User: The target is a bacterial protein, putative pterin-4-alpha-carbinolamine dehydratase 1.

Target sequence: MSEKLESQTCTPCRGGIPPLERAEAEALLVETPGWTLADDAGRLERSFTFRNFAQALEFVSGVGRLAEEQGHHPEISFGWGHATVSWRTKKIKGLHRNDFVMAAKTSELAAGMTQG

Starting minibinder: LSLRIVIRYERDADGKILPVLDFTLTYPDDDEWNFTVRFDDDDDEDYASLLRLLRRIFRELMRANGISNEEFDREFSEATSTRSFQ

Predicted complex (target, then binder):
Amino acid sequence: MSEKLESQTCTPCRGGIPPLERAEAEALLVETPGWTLADDAGRLERSFTFRNFAQALEFVSGVGRLAEEQGHHPEISFGWGHATVSWRTKKIKGLHRNDFVMAAKTSELAAGMTQG
Amino acid sequence: LSLRIVIRYERDADGKILPVLDFTLTYPDDDEWNFTVRFDDDDDEDYASLLRLLRRIFRELMRANGISNEEFDREFSEATSTRSFQ
Repeated sequence: MSEKLESQTCTPCRGGIPPLERAEAEALLVETPGWTLADDAGRLERSFTFRNFAQALEFVSGVGRLAEEQGHHPEISFGWGHATVSWRTKKIKGLHRNDFVMAAKTSELAAGMTQG
Repeated sequence: LSLRIVIRYERDADGKILPVLDFTLTYPDDDEWNFTVRFDDDDDEDYASLLRLLRRIFRELMRANGISNEEFDREFSEATSTRSFQ
């Protein structure tokens, strides 16, 4: 509550728990502006725009480094001037708080690139 | 951990055929990490330059994730052979 999502770290998910319900996911979504729920609240998704291929690639590489650091990996699609990033937790077949932590970190990375 | 790189082609809204590279990292527990790279710029002369840039950046990213440079170079070269685009 008091600490911003982008400052938190992912916690290990061993599975065996249900994914977040829609109401729970929607509450967390408020803290990740720009992200949307997809696949019946089973996935987070956001599209980003950039000037060119090199900037999109730099962003995607940064997300990849975040994924390695946190031990949680996204699905990414990108091309000239655009990238779409999806987060979900495959072990529970839906969303976990970790997905929102990663979404917040992803947004922070993108904001840092456009402001630098 | 293993890497597979495959090229495929998509038709865009204007009917233009665009190359697409799919990267799949497969972890020992069968978890996967997927990237899809669309070469959807209209300037065909930029493709080789974009491939060189992509190769340079992703080679380092994949190494950080445990894929050897040799495995990456082999997969990338096989997927992007110039004979596929002649």

All structures and binding effects discussed here are computed predictions, not laboratory measurements.

Round 1 mutates the binder with V37A, R38Y and L50D. What happens?

Advisor: Predicted binding is about the same, so the starting design remains the baseline. On strand 3, the smaller A37 keeps target F78 but loses target F53. Y38 drops arginine's hydrogen bond to target S77 while preserving the backbone bond to F78. On helix 1, D50 loses target W80, but L54 now reaches target F53 and F78, perhaps compensating.

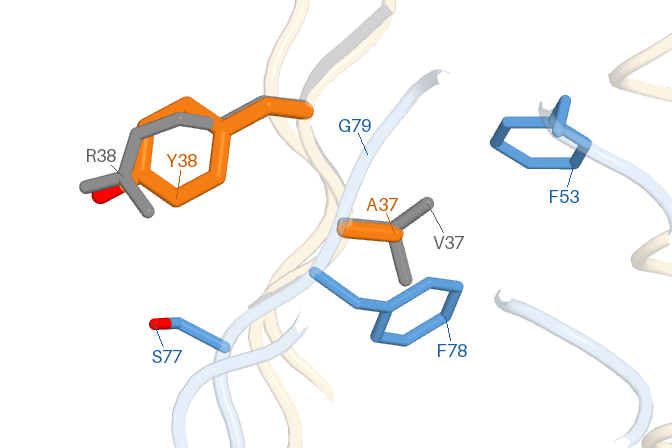
R38Y and V37A near target F53, S77 and F78, with old side chains gray, new ones orange and target residues blue. Throughout, dashed lines are the polar contacts of just the one model drawn; a bond that most other predictions lack is treated as absent in the text.

User: Round 2 tries D31Q, T36L, I57H and F58Y.

Advisor: Predicted affinity falls sharply. Neutral Q31 loses the salt bridge to target K90, and L36 loses a backbone bond to target F78. On helix 1, H57 and Y58 both leave target L57, and Y58 also leaves target V60 and F78. Disrupted strand pairing and hydrophobic packing probably both contribute. The baseline stays.

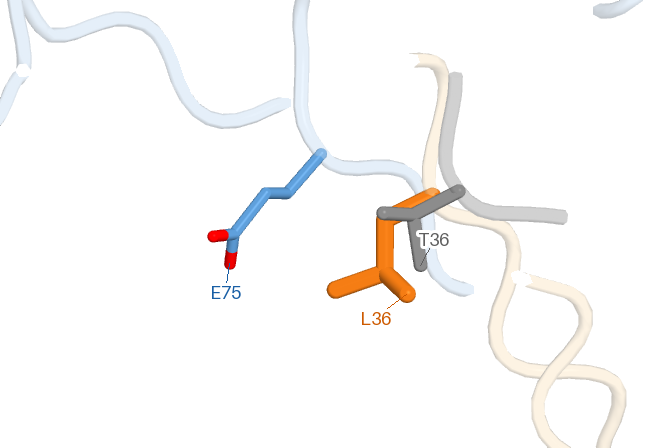
T36L near target E75, with the old binder laid onto the new pose.

User: What about E32Q, F39W, D41I and D46L in round 3?

Advisor: This variant underperforms in silico and is dropped. Q32 retains its backbone bond to target K90. In the binder's loop, W39 still meets target F53, while I41 and L46 lie against target W80. Binder W33 loses a hydrogen bond to target P74, but the contacts offer no clear explanation.

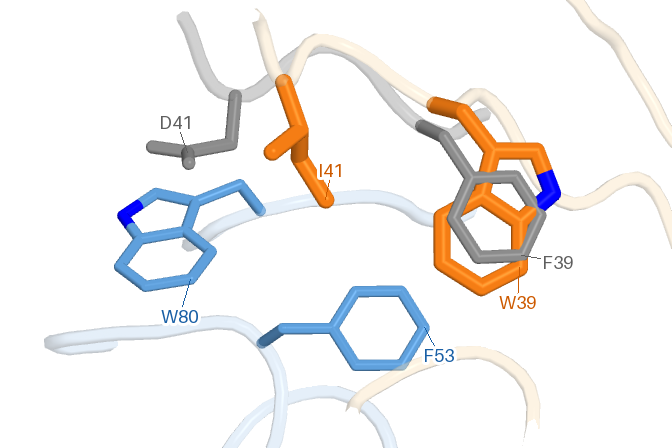
D41I and F39W beside target F53 and W80.

User: Round 4 brings F35I, R38Y and N65A.

Advisor: The modelled interface improves, making this the new baseline. On strand 3, I35 keeps target I76 and trades target V60 for F78. Y38 replaces a hydrogen bond to target S77 with packing against S77 and F78. On helix 1, A65 settles against target E68, which asparagine only grazed, and binder Y27 gains a hydrogen bond to E68. A closer fit may explain the gain, though no mutation is isolated.

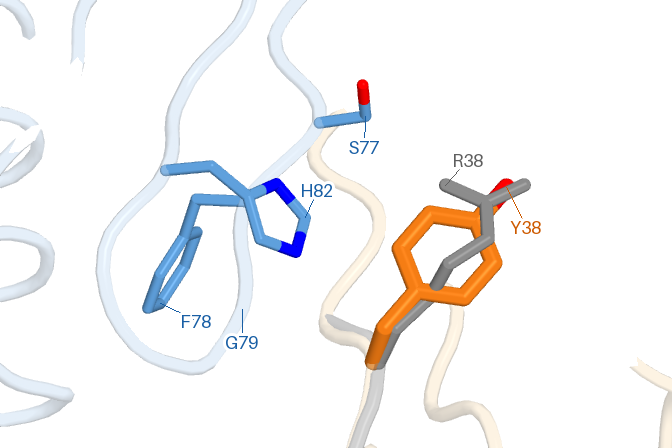
R38Y with target S77, F78, G79 and H82.

User: How do D40N, L61Y and A64V fare in round 5?

Advisor: Predicted binding is weaker, so the baseline holds. In the loop, N40 loses aspartate's hydrogen bonds to target H82 and the backbone of target W80, suggesting that this site prefers a carboxylate. On helix 1, Y61 still covers target G64, while V64 loses faint contacts with target R65 and E68.

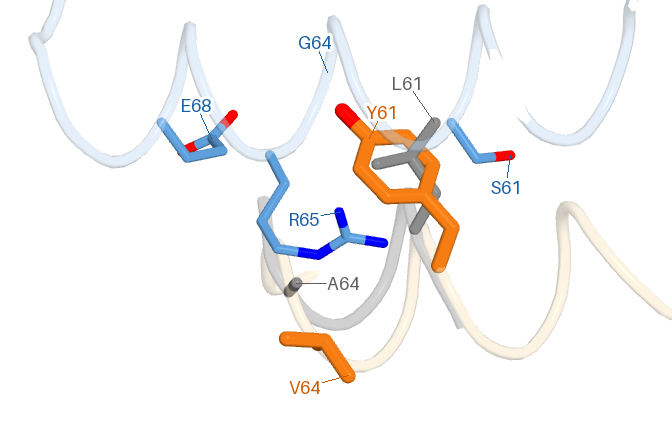
L61Y and A64V near target S61, G64, R65 and E68.

User: Round 6 combines Y38E, E60Q, L61Y and A65F.

Advisor: The result is a predicted loss, and nothing carries forward. E38 keeps its backbone bond but loses the ring's packing against target S77 and F78. The bulkier Y61 and F65 add contacts along the target helix, including a Y61 hydrogen bond to target R65. Binder D40, however, loses its bonds to target W80 and H82, which may outweigh them.

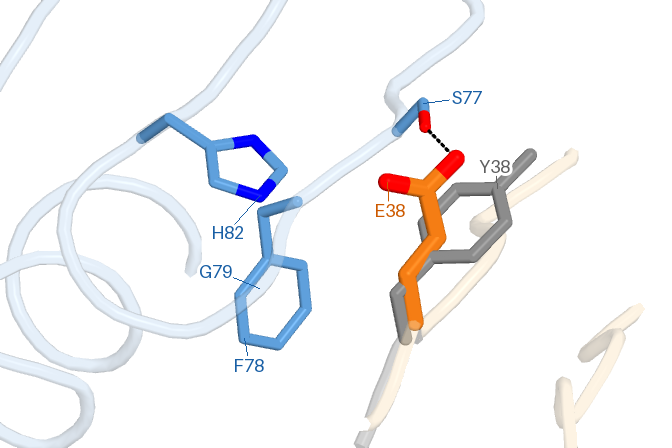
Y38E beside target S77, F78, G79 and H82.

User: And Y38I, F39Y, L54W and I57V in round 7?

Advisor: The modelled interface deteriorates badly, leaving the baseline in place. I38 keeps only its backbone bond to target F78, and loop residue Y39 loses target F53. V57 still meets target L57, but W54 finds no steady partner. Its bulk may displace helix 1, since binder L53 loses target A54 and binder F58 loses target V60.

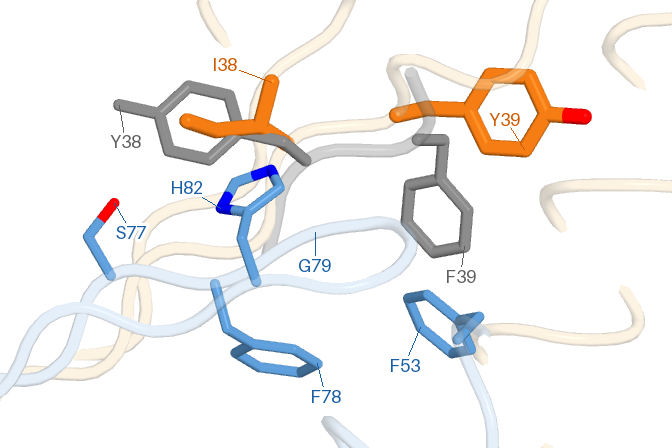
Y38I and F39Y with target F53, S77, F78 and H82.

User: Round 8 introduces N34G, I35R, L61G and A65G.

Advisor: This is a large predicted loss, and it is discarded. The binder cannot be placed reliably, so its new contacts are unknown. Plausibly, arginine puts a charge where I35 met the hydrophobic target I76 and F78, while flexible glycines destabilize strand 3 and helix 1.

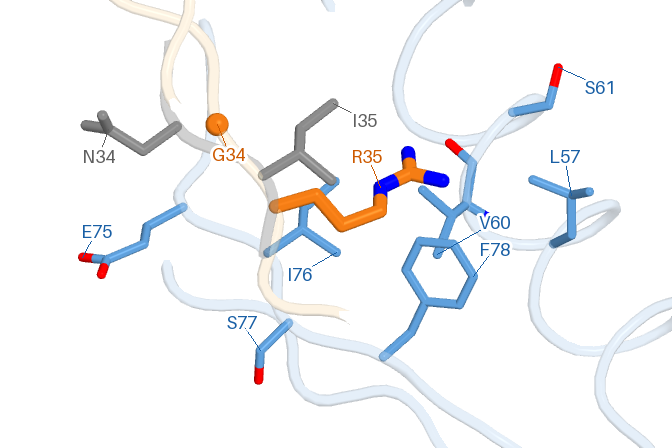
N34G and I35R near target V60, I76 and F78, with the variant laid onto the earlier design's pose.

User: What do N34E, V37A and L54V do in round 9?

Advisor: Predicted affinity hardly moves, and the baseline stays. E34 brings a like charge near target E75 but preserves the backbone bond to target I76. A37 again loses target F53, and V54 on helix 1 picks it up, possibly filling the gap.

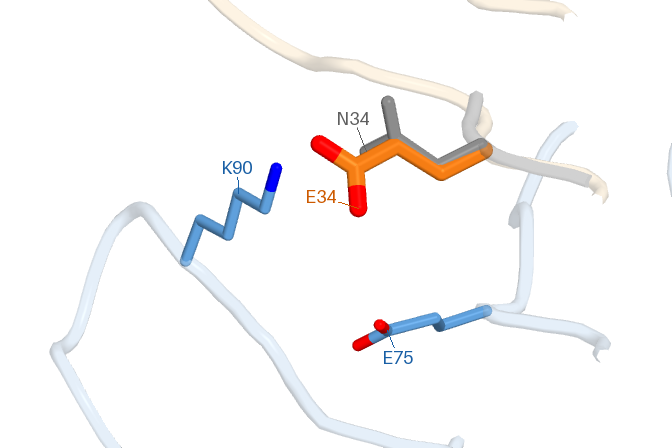
N34E near target E75 and K90.

User: Round 10 tests D41E, L53V and E60D.

Advisor: The variant ties in silico and is not kept. Loop residue E41 loses target W80. On helix 1, the shorter V53 leaves target A54 and only brushes target L57, while position 60 remains marginal to target R65. The lost contacts seem dispensable here, or are offset as binder L61 reaches R65.

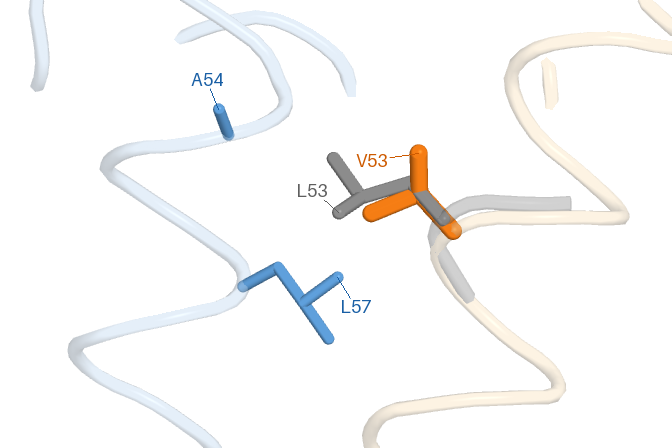
L53V beside target A54 and L57.

User: How about L50I, E60L and A64D in round 11?

Advisor: Predicted binding is essentially unchanged, as is the baseline. I50 contacts target F53 as leucine did, a conservative hydrophobic swap. Positions 60 and 64 of helix 1 scarcely reach the target before or after, which may explain why their charge matters little.

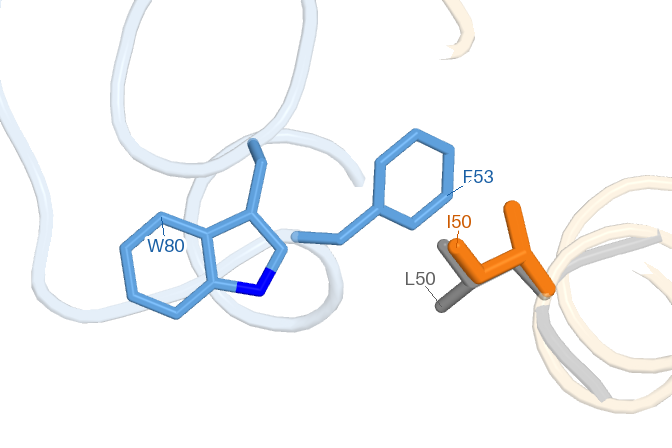
L50I with target F53 and W80.

User: Round 12 makes W33L, N34V, L50D and E60A.

Advisor: Predicted affinity rises, and all four mutations enter the baseline. The smaller L33 gives up target G64 and E68 but keeps target H73 and P74. V34, a branched residue well suited to strands, rests against target E75 and adds a backbone bond to P74. Binder I35 also reaches target V60. D50 still meets target F53, and A60 remains peripheral. Longer strand pairing is a plausible cause, although no single mutation can take the credit.

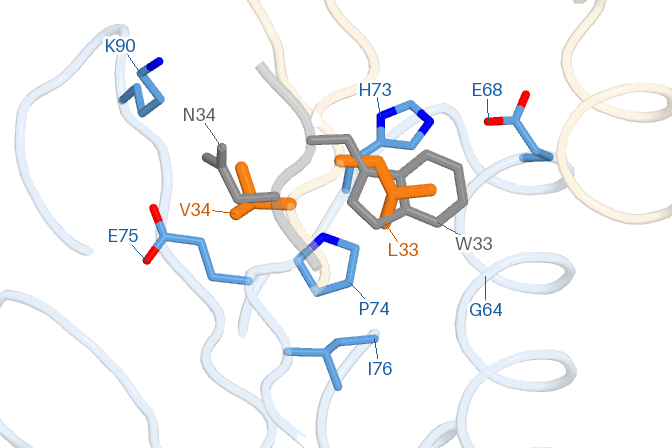
W33L and N34V among target E68, H73, P74, E75 and I76.

User: What follows from Y27N, D31L, D40L and A64S in round 13?

Advisor: The design underperforms in silico and is set aside. On strand 2, the short N27 loses tyrosine's hydrogen bonds and packing with target E68 and H73. Leucine side chains cannot hydrogen bond, and L31 loses the bond to H73 while L40 loses those to target W80 and H82. S64 changes little. Both ends of the paired strand appear less well anchored.

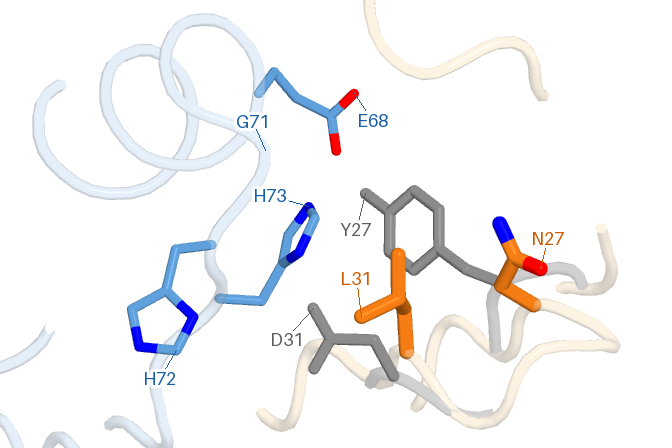
D31L and Y27N near target E68, G71, H72 and H73.

User: Round 14 tries D30G, D50E, I57T and E70A.

Advisor: There is no clear predicted gain or loss, so the baseline stands. G30 loses a backbone bond to target K90, but E50 keeps target F53 and T57 keeps target L57, perhaps through its methyl group. Position 70, on helix 2, has no steady target contact either way.

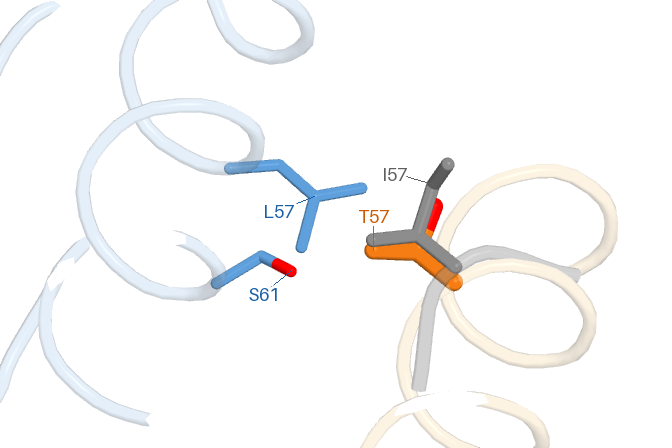
I57T beside target L57 and S61.

User: And T36V, V37L, D40N and F58Y in round 15?

Advisor: The modelled interface deteriorates, and the mutations are dropped. V36 and L37 preserve their strand contacts. N40 again loses the bonds to target W80 and H82, while Y58 keeps target L57 but leaves target V60 and F78. Its hydroxyl may suit that hydrophobic patch poorly, though these effects cannot be separated.

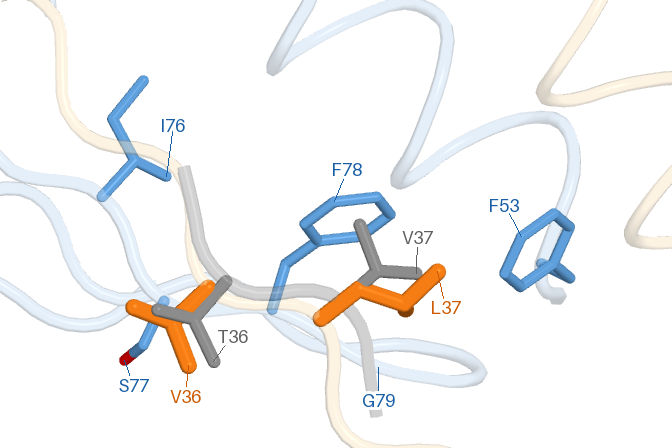
T36V and V37L with target F53, I76, S77 and F78.

User: Round 16 combines Y27E, D41M, I57V and L61S.

Advisor: Predicted binding is much weaker, so the baseline remains. E27 loses tyrosine's hydrogen bonds and sits close to target E68, probably repelling it. V57 keeps target L57, but the small S61 no longer covers target G64 and R65. The loop also lets go, with M41 losing target W80 and binder D40 losing its hydrogen bonds.

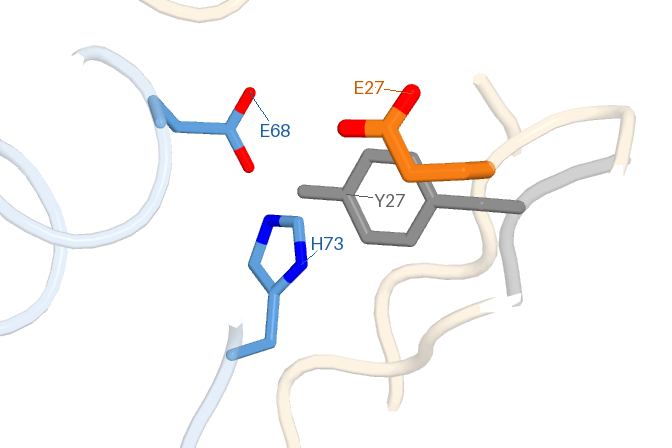
Y27E near target E68 and H73.

User: How does round 17 go, with D29Q, E32K, Y38V and I57S?

Advisor: Predicted affinity holds level, and the baseline is retained. Q29 and K32 lose salt bridges to target K91 and K90, respectively, suggesting that these are not essential. V38 loses target S77 but maintains its backbone pairing. S57 still touches target L57 and adds a hydrogen bond to target S61, which may compensate.

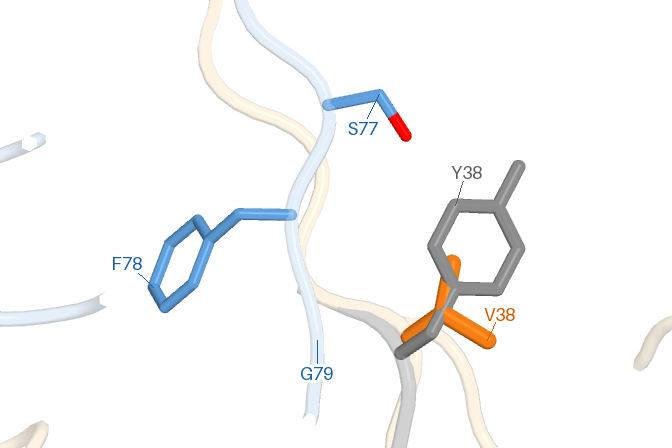
Y38V beside target S77, F78 and G79.

User: Round 18 introduces Y27K, V34N and Y38R.

Advisor: It matches the baseline in silico without replacing it. K27 forms a salt bridge with target E68 and still lies against target H73, apparently a workable substitute for tyrosine. N34 keeps the backbone bonds to target P74 and I76, so that pairing does not require valine. R38 recovers its hydrogen bond to target S77.

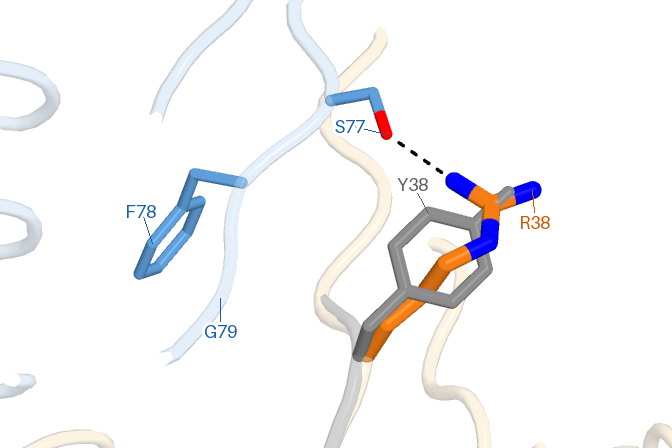
Y38R with target S77, F78 and G79.

User: What about V34Q, Y38A, L53P and A60L in round 19?

Advisor: Predicted affinity falls steeply, and the baseline stays. Q34 and A38 preserve backbone pairing, and position 60 had little contact to lose. P53 leaves target A54 and L57, and binder D40 and D41 lose their hydrogen bonds. Since valine was tolerated at 53, proline may do its damage by distorting helix 1.

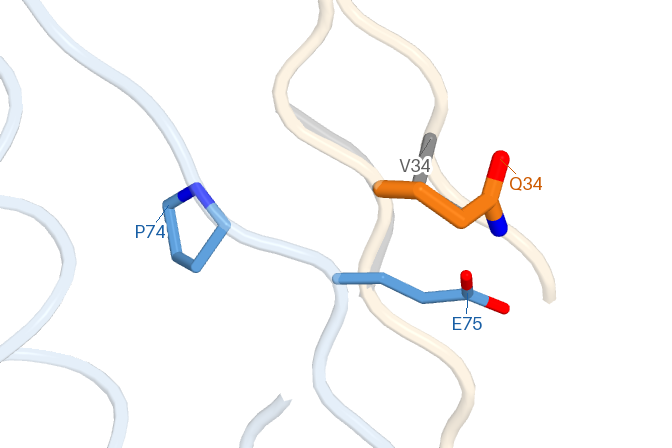
V34Q near target P74 and E75.

User: Which design is best overall, and what does this target want from a binder?

Advisor: The round 12 design has the strongest predicted binding among the baselines and is the overall best. It carries F35I, R38Y and N65A from round 4, plus W33L, N34V, L50D and E60A.

Final sequence: LSLRIVIRYERDADGKILPVLDFTLTYPDDDELVITVYFDDDDDEDYASDLRLLRRIFRALMRAAGISNEEFDREFSEATSTRSFQ

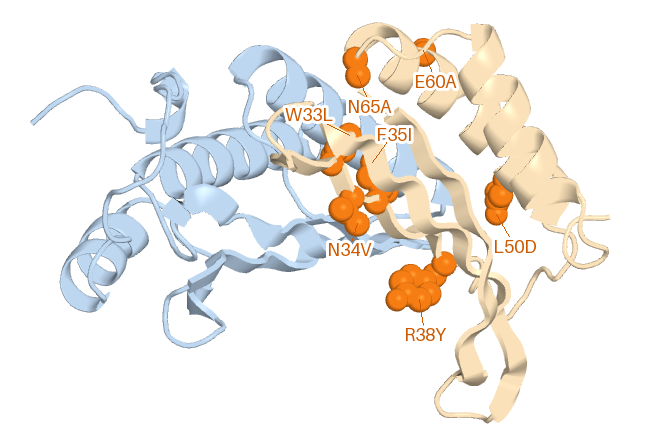
The final complex, with the target pale blue, the binder pale orange and side chains that differ from the start as orange spheres.

The predictions favor a binder strand whose positions 34, 36 and 38 pair with the backbone of target P74, I76 and F78. Side chains at 34 and 38 can vary, while medium-sized hydrophobic residues suit 33 and 35. On helix 1, they favor F58 against target L57, V60 and F78, leucine at 61 over target G64, and alanine at 65 beside target E68. Polar anchors flank the strand: tyrosine or lysine at 27 for target E68 and H73, and aspartate at 40 for target W80 and H82. Binder positions 50, 60 and 64 appear permissive.

The changes to avoid, each seen only alongside other mutations, are a negative charge at 27, arginine at 35, replacing D40, tyrosine at 58, tyrosine or a tiny residue at 61, tryptophan at 54, and proline or glycine within helix 1.